# Editing a minibinder against a bacterial YbhB/YbcL family protein

The target is a bacterial Raf kinase inhibitor-like protein of the YbhB/YbcL family.

Target sequence: MCTLKISSADFNANDRIPVAYTCDGDNINPSLEVSGVSVKTQSLVLIMDDIDAPEGIFTHWMVWNIDPAVKEIEEGVIPVGTAQGLNDSGRVGYTGPCPSSGLHHYHFRLYALDKKLALPEPVTRDELDEAMANHILEEDDLVGVYSREEI

Starting binder sequence: QNFKKISKKELKKAEKQVRKFLRYLKRQGFSGEDAEKEFLEFLELLMKRYPSKEVYNFAIEEYKKMFLQ

Modelled complex:
Amino acid sequence: MCTLKISSADFNANDRIPVAYTCDGDNINPSLEVSGVSVKTQSLVLIMDDIDAPEGIFTHWMVWNIDPAVKEIEEGVIPVGTAQGLNDSGRVGYTGPCPSSGLHHYHFRLYALDKKLALPEPVTRDELDEAMANHILEEDDLVGVYSREEI
Amino acid sequence: QNFKKISKKELKKAEKQVRKFLRYLKRQGFSGEDAEKEFLEFLELLMKRYPSKEVYNFAIEEYKKMFLQ
Repeated sequence: MCTLKISSADFNANDRIPVAYTCDGDNINPSLEVSGVSVKTQSLVLIMDDIDAPEGIFTHWMVWNIDPAVKEIEEGVIPVGTAQGLNDSGRVGYTGPCPSSGLHHYHFRLYALDKKLALPEPVTRDELDEAMANHILEEDDLVGVYSREEI
Repeated sequence: QNFKKISKKELKKAEKQVRKFLRYLKRQGFSGEDAEKEFLEFLELLMKRYPSKEVYNFAIEEYKKMFLQ
């Protein structure tokens, strides 16, 4: 039975991501809450991506080697001792939703791993995916939506 | 310049990152000096991860194609 859970105090699952966390606002990460982490877990990974991007999945944020005891990632901050990857907007860290058209679905994917990762920095999405392969104990997914159209 | 050998797999990954970034930069409406600044900052990070002459040349040529024509 899966017990790992990710949620946010800033938006409910499948609801609109507040503008503060997007290119139309402060462009900082939302708060995220983590629970149900098993005793077997050695590290957590958080990946935010847009599955609706026209040229394939667009990775907005990668946070890895998160301590399994972490209960929350605060707005605009990452836990001490974690690493961040090179996202598809060319920055290390978070870049918020900025869809060119229409409503996009943004997935905050949380993974519980059976090991800590040793990766070259800055890491890319493909490298993180390869390192996680066969080490994922549990995963959970929080979806938010956003569109830049006023209507 | 402290370039190192890169595998074909790593080269494909680096080229993918370059294309994703440049398309993003274009989609966001960057041009001129603003685009150059963003590209040079990206290039610095790219070289930390893939310190390869092939990757460097690919990034420069793609940037020229998309922003300097």

The structures and binding effects described here may be plausible, but all are computed predictions rather than measurements.

## 1. L45R

L45R, in the binder's second helix, is predicted to be very harmful. The leucine rests against target L86 and V92, whereas the arginine mutant cannot be placed on the target with confidence. A long, charged side chain probably suits this hydrophobic patch poorly. The starting design remains the template, meaning the best design so far, on which each edit is made.

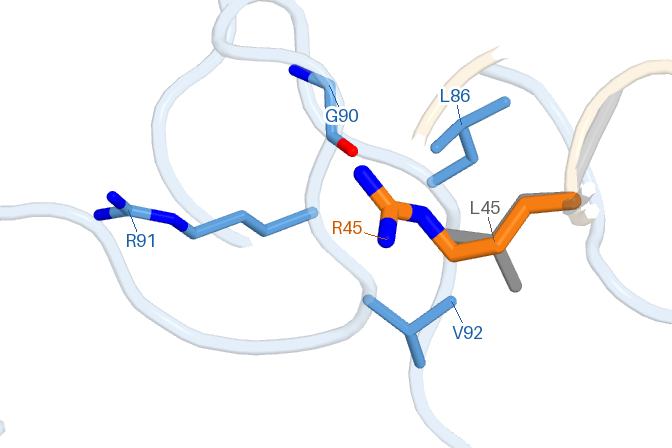
L45R laid onto the starting design's pose near target L86, G90, R91 and V92, with the old side chain gray, the new one orange and target residues blue. Throughout, dashed lines are the polar contacts of just the one model drawn; the text counts only contacts that most of the models share.

## 2. K13L

In the first helix, K13L is predicted to be helpful. The lysine lies against target D126 and forms a salt bridge with target E130. Leucine gives up that bridge but touches both D126 and E127, and further along the binder, Q28 gains a hydrogen bond to the backbone of target C98.

Acidic residues have nonpolar carbons that a leucine can cover, and this packing may be worth more than a salt bridge that competes with water. The mutant becomes the template.

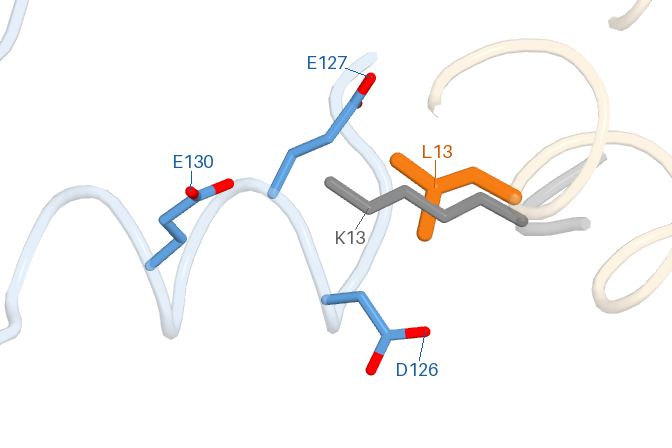
K13L beside target D126, E127 and E130.

## 3. F42W

The prediction for F42W, in the second helix, is that it is very harmful. Both rings sit against target G90, but with tryptophan the binder loses contacts elsewhere: Q28 with the target's C98 backbone, L45 with target V92, and Y50 with target T124.

Glycine has no side chain, so a ring can lie close to its backbone. The bulkier indole may not fit there without shifting the binder, which would explain such scattered losses. The template keeps F42.

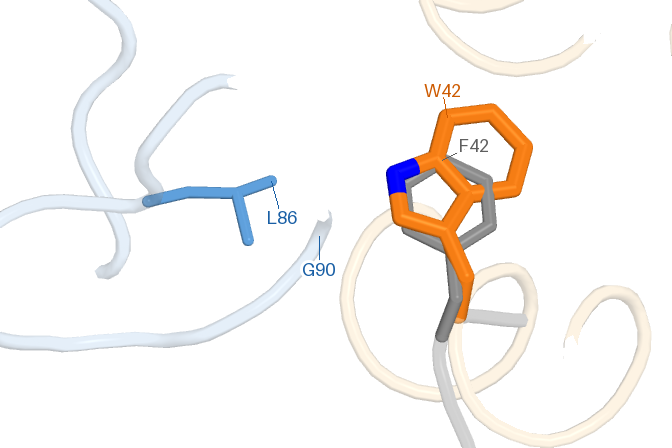
F42W with target L86 and G90.

## 4. F21H

F21H is predicted to be a helpful edit to the first helix. Phenylalanine lies against target S89 and G90. Histidine keeps the G90 contact and makes a hydrogen bond to the S89 backbone.

The likely advantage is that histidine remains a flat ring while offering a polar partner to the backbone of this target loop, which phenylalanine cannot do. H21 joins L13 in the template.

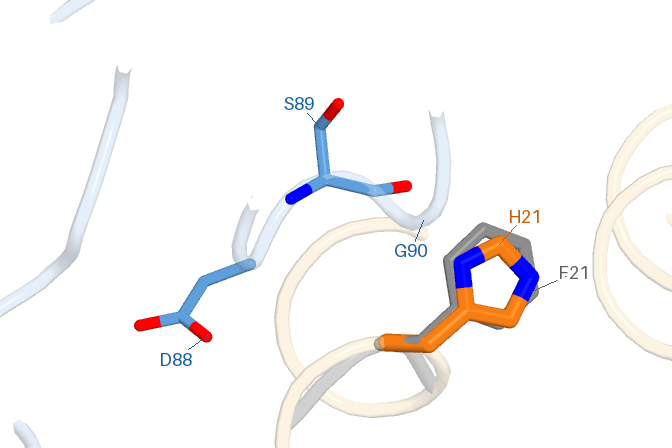
F21H next to target D88, S89 and G90.

## 5. K20R

K20R, also in the first helix, is predicted to be severely harmful. Lysine and arginine both touch target D88 and form a salt bridge with it, so the contacts do not explain the result. The broad guanidinium group might fit less well than lysine's compact tip, but that is a guess. Keeping the charge is not enough in this model, and K20 stays.

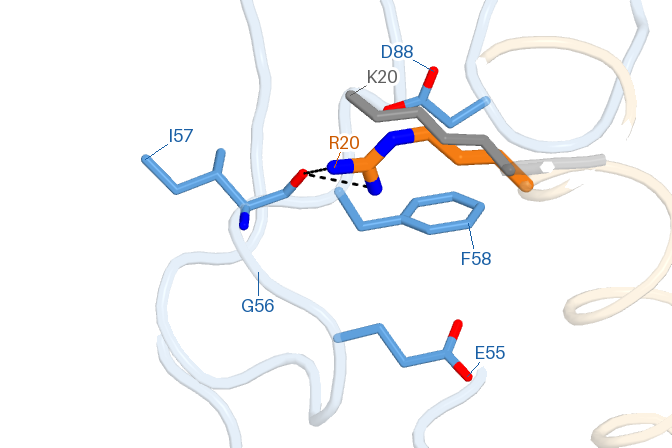
K20R among target E55, G56, I57, F58 and D88.

## 6. E33K

Reversing a charge on the second helix with E33K is predicted to be harmless, with no real gain. Neither glutamate nor lysine has a consistent partner on the target, which probably explains why the sign of the charge matters so little. The template is unchanged.

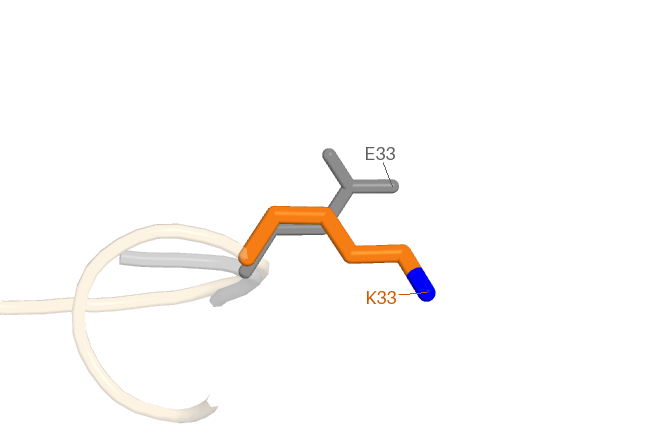
E33K, with no target residue near enough to be drawn.

## 7. E36K

One turn along the helix, E36K is predicted to be neutral. This position makes no lasting contact with the target before or after the edit. The target has many acidic residues, but extra positive charge seems to bring little when it is not placed beside one. The edit is not kept.

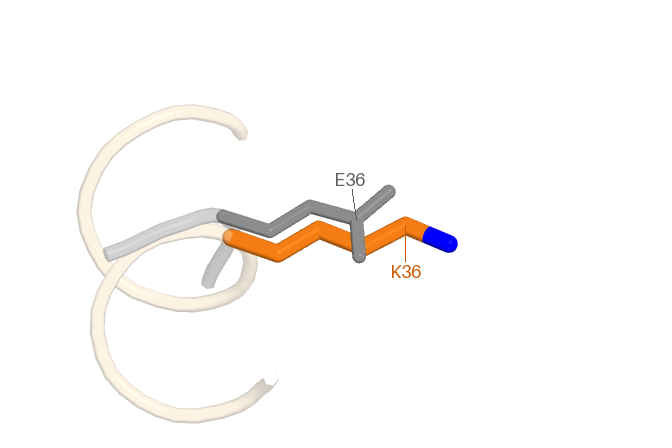
E36K, with no target residue within drawing range.

## 8. Y24L

Y24L, in the first helix, is predicted to do serious harm. The tyrosine nestles against target F58 and S89, while the leucine mutant has no reliable modelled placement. Leucine is hydrophobic, but it is shorter and lacks a flat aromatic face, so the site may depend on tyrosine's shape and reach. The template retains Y24.

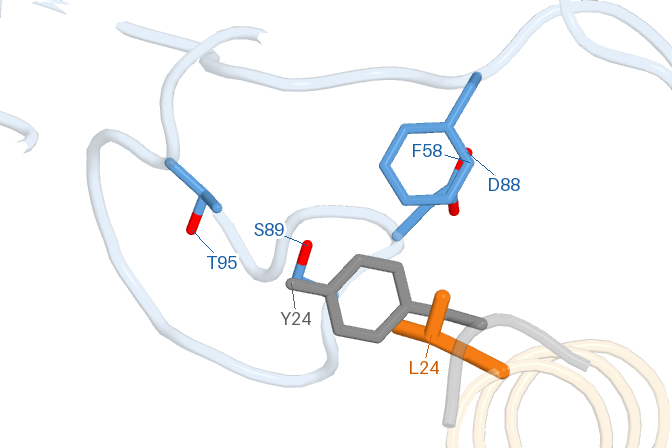
Y24L with target F58, D88, S89 and T95.

## 9. K48R

The K48R mutant is predicted to be harmless and about level with the template. From the second helix, lysine only grazes target P122, and arginine brushes target E121 and P122 just as lightly. The position appears to lie at the rim of the interface, where neither residue contributes much. K48 stays.

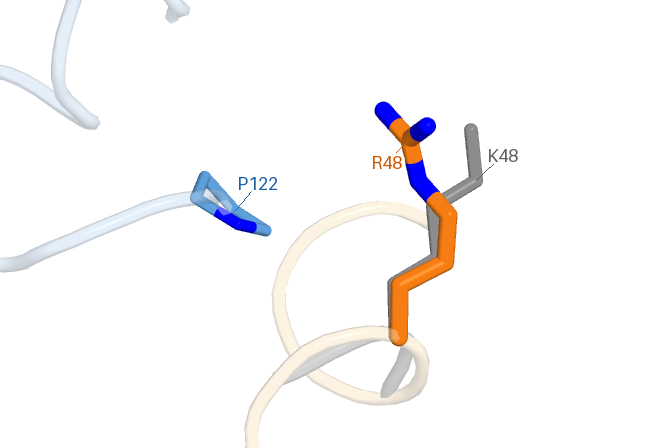
K48R near target P122.

## 10. F42Q

F42Q is predicted to be harmful. Glutamine still meets target G90, as phenylalanine does, but binder L13 loses its contact with target E127, and binder Y50 comes away from target T124.

A flexible polar side chain may support the binder less well than a rigid ring. The penalty is milder than with tryptophan, and together the two mutants suggest that phenylalanine's size and shape help seat the whole binder. F42 is retained.

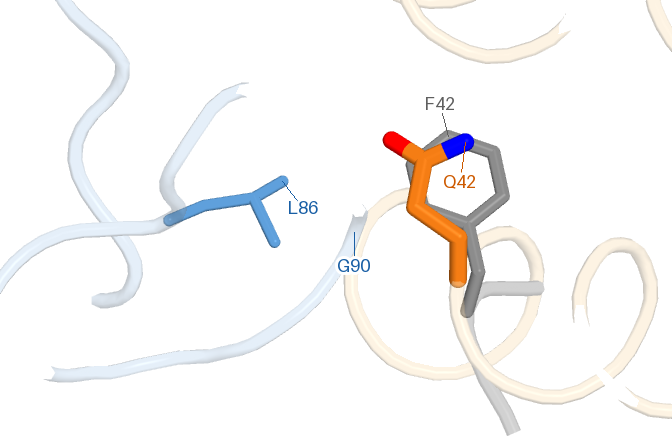
F42Q beside target L86 and G90.

## 11. Y50F

In the loop after the second helix, Y50F is predicted to be helpful. Tyrosine leans on target T124 and hydrogen bonds to target E127. Phenylalanine keeps the packing but has no hydroxyl for the bond, and binder Q17 also loses its hydrogen bond to target D88.

These losses do not explain a gain. One possibility is that the ring does the useful work, while the hydroxyl costs more to take out of water than its bond repays. The template now carries L13, H21 and F50.

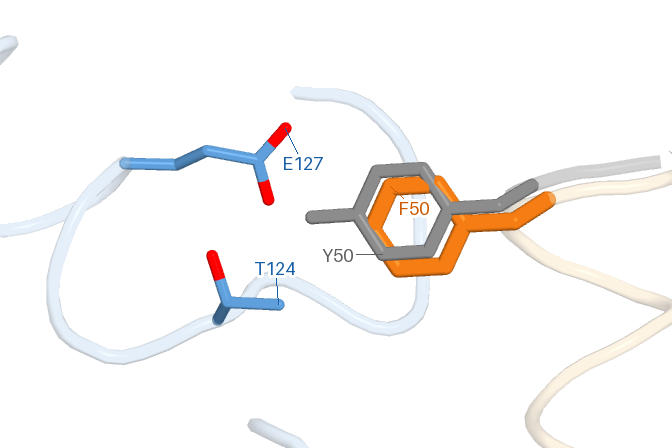
Y50F with target T124 and E127.

## 12. Y24R

Y24R is predicted to be a very harmful substitution. Arginine touches target F58 and S89, as tyrosine does, and adds a hydrogen bond to the S89 backbone. However, binder H21 loses both its own bond to that backbone and its contact with target G90, and binder K16 no longer packs against target D126.

Arginine may be displacing the neighboring histidine from their shared partner. Taken with Y24L, this suggests that the aromatic ring fits in a way neither replacement reproduces. The edit is dropped.

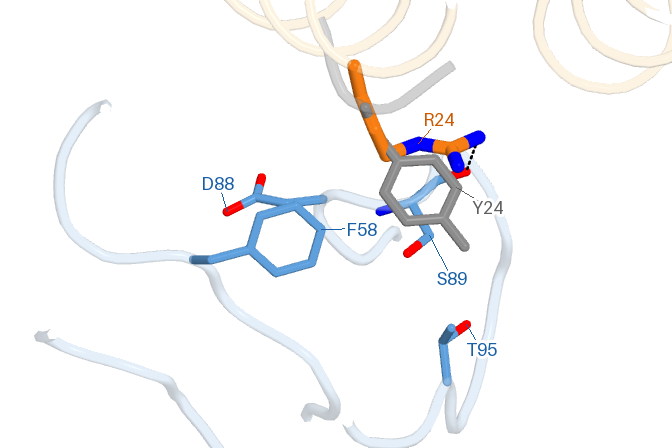
Y24R among target F58, D88, S89 and T95.

## 13. E38Q

Removing a charge from the second helix with E38Q is predicted to be harmless, though no improvement. Glutamate forms a salt bridge with target R91, and glutamine has no persistent contact in its place. The bridge therefore seems to add little, perhaps because water solvates the separate charges about as well. The template keeps E38.

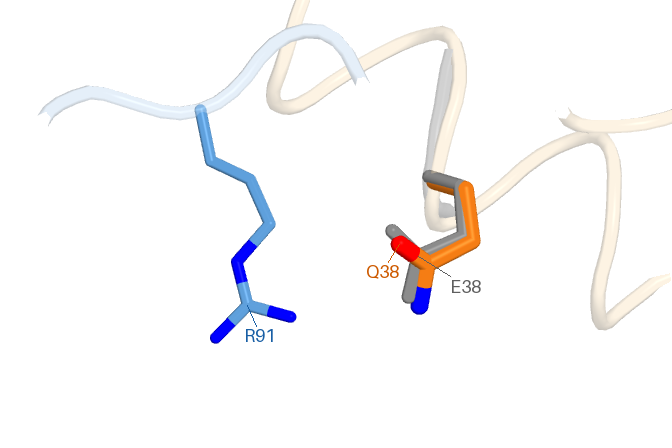
E38Q next to target R91.

## 14. E41V

For E41V, the predicted effect is neutral. Neither side chain engages the target consistently from this second-helix position. With no surface to pack against, valine's hydrophobicity presumably has nothing to offer, and the edit is not carried forward.

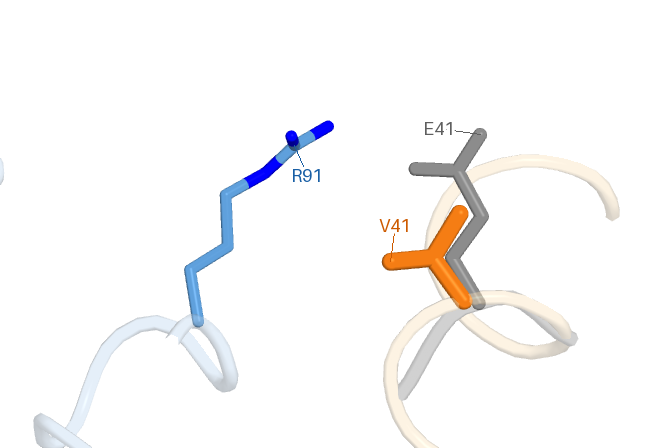
E41V near target R91.

## 15. F50V

F50V is predicted to be highly harmful. Phenylalanine reaches target T124, whereas valine makes no stable contact. Packing also disappears along the first helix, between binder L13 and target E127, binder K16 and target D126, and binder Q17 and target T124. Q17 instead bonds to the backbone of target N87.

Valine is probably too short to do the job that both rings do here, letting this end of the binder shift. F50 stays in the template.

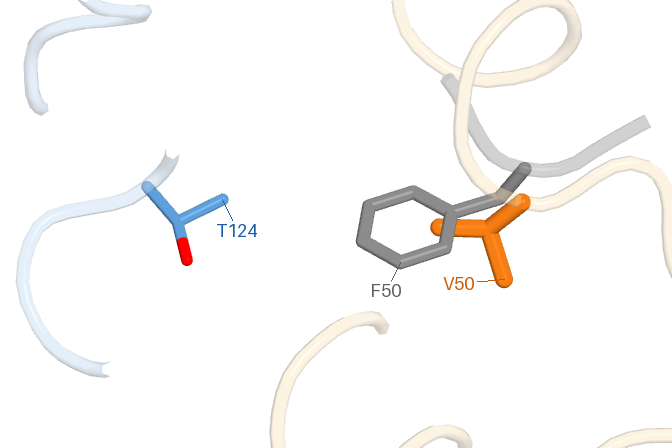
F50V beside target T124.

## 16. E41N

E41N is predicted to be neither helpful nor harmful. Like the glutamate it replaces, asparagine finds no regular partner on the target. Acidic, hydrophobic and neutral polar residues all fare alike here, which suggests that the position lies outside the working interface. The template is left as it is.

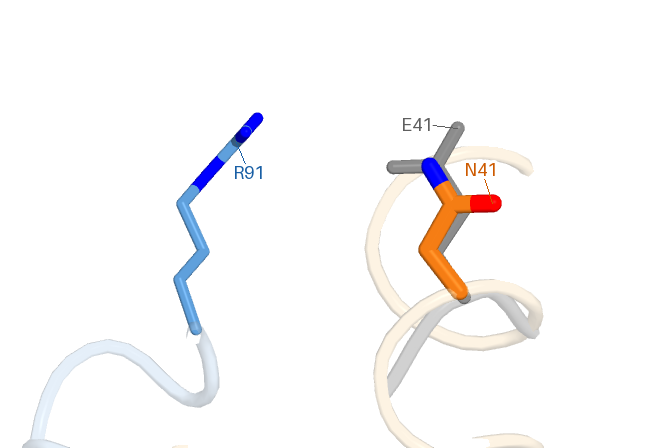
E41N with target R91.

## 17. L45V

Shortening a side chain with L45V is predicted to be harmless, without being a gain. In the template, leucine packs against target L86, R91 and V92. Valine only skims target L86, V92 and P122, and binder K16 loses its packing against target D126.

Compared with L45R, this suggests that the patch tolerates a looser nonpolar fit far better than a long, charged residue. The template keeps L45.

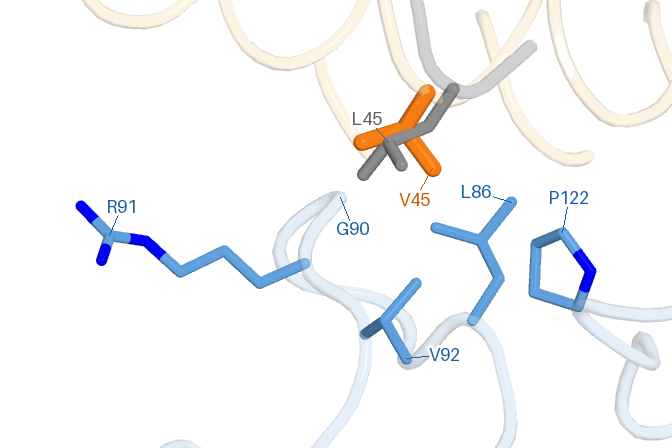
L45V among target L86, G90, R91, V92 and P122.

## The resulting design

The best design carries K13L, F21H and Y50F. It is predicted to be far better than the starting binder, and its interface is modelled with confidence.

Final binder sequence: QNFKKISKKELKLAEKQVRKHLRYLKRQGFSGEDAEKEFLEFLELLMKRFPSKEVYNFAIEEYKKMFLQ

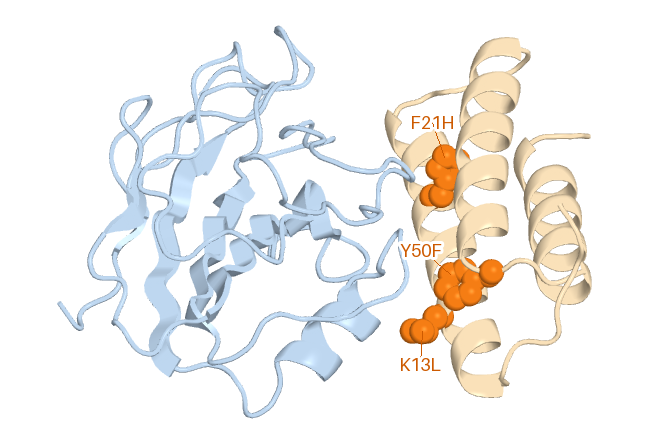
The whole final complex, with the target pale blue, the binder pale orange and the side chains changed by K13L, F21H and Y50F as orange spheres.

## What this target wants from a binder

The predictions favor a first helix closely matched to the target loop from D88 to G90. That means lysine at binder position 20 for target D88, histidine at 21 for the target's S89 backbone, and tyrosine at 24 against target F58 and S89. At binder position 13, leucine lying on target D126 and E127 is preferred to lysine. Binder K9, K16, R23, R27 and R49 also form modelled salt bridges with the target's acidic residues, although no mutant tests their worth.

On the second helix and the loop after it, the predictions favor nonpolar side chains of suitable size: phenylalanine at 42 over target G90, leucine or valine at 45 near target L86 and V92, and an aromatic ring at 50, preferably phenylalanine, on target T124. Binder positions 33, 36, 38, 41 and 48 tolerate the edits tried but gain nothing from them.

The changes to avoid, according to the predictions, are arginine at binder positions 20, 24 or 45, smaller aliphatic residues in place of the rings at 24 or 50, and tryptophan or glutamine at 42. Overall, they favor side chains whose shape fits the site, even at the cost of an individual salt bridge or hydrogen bond.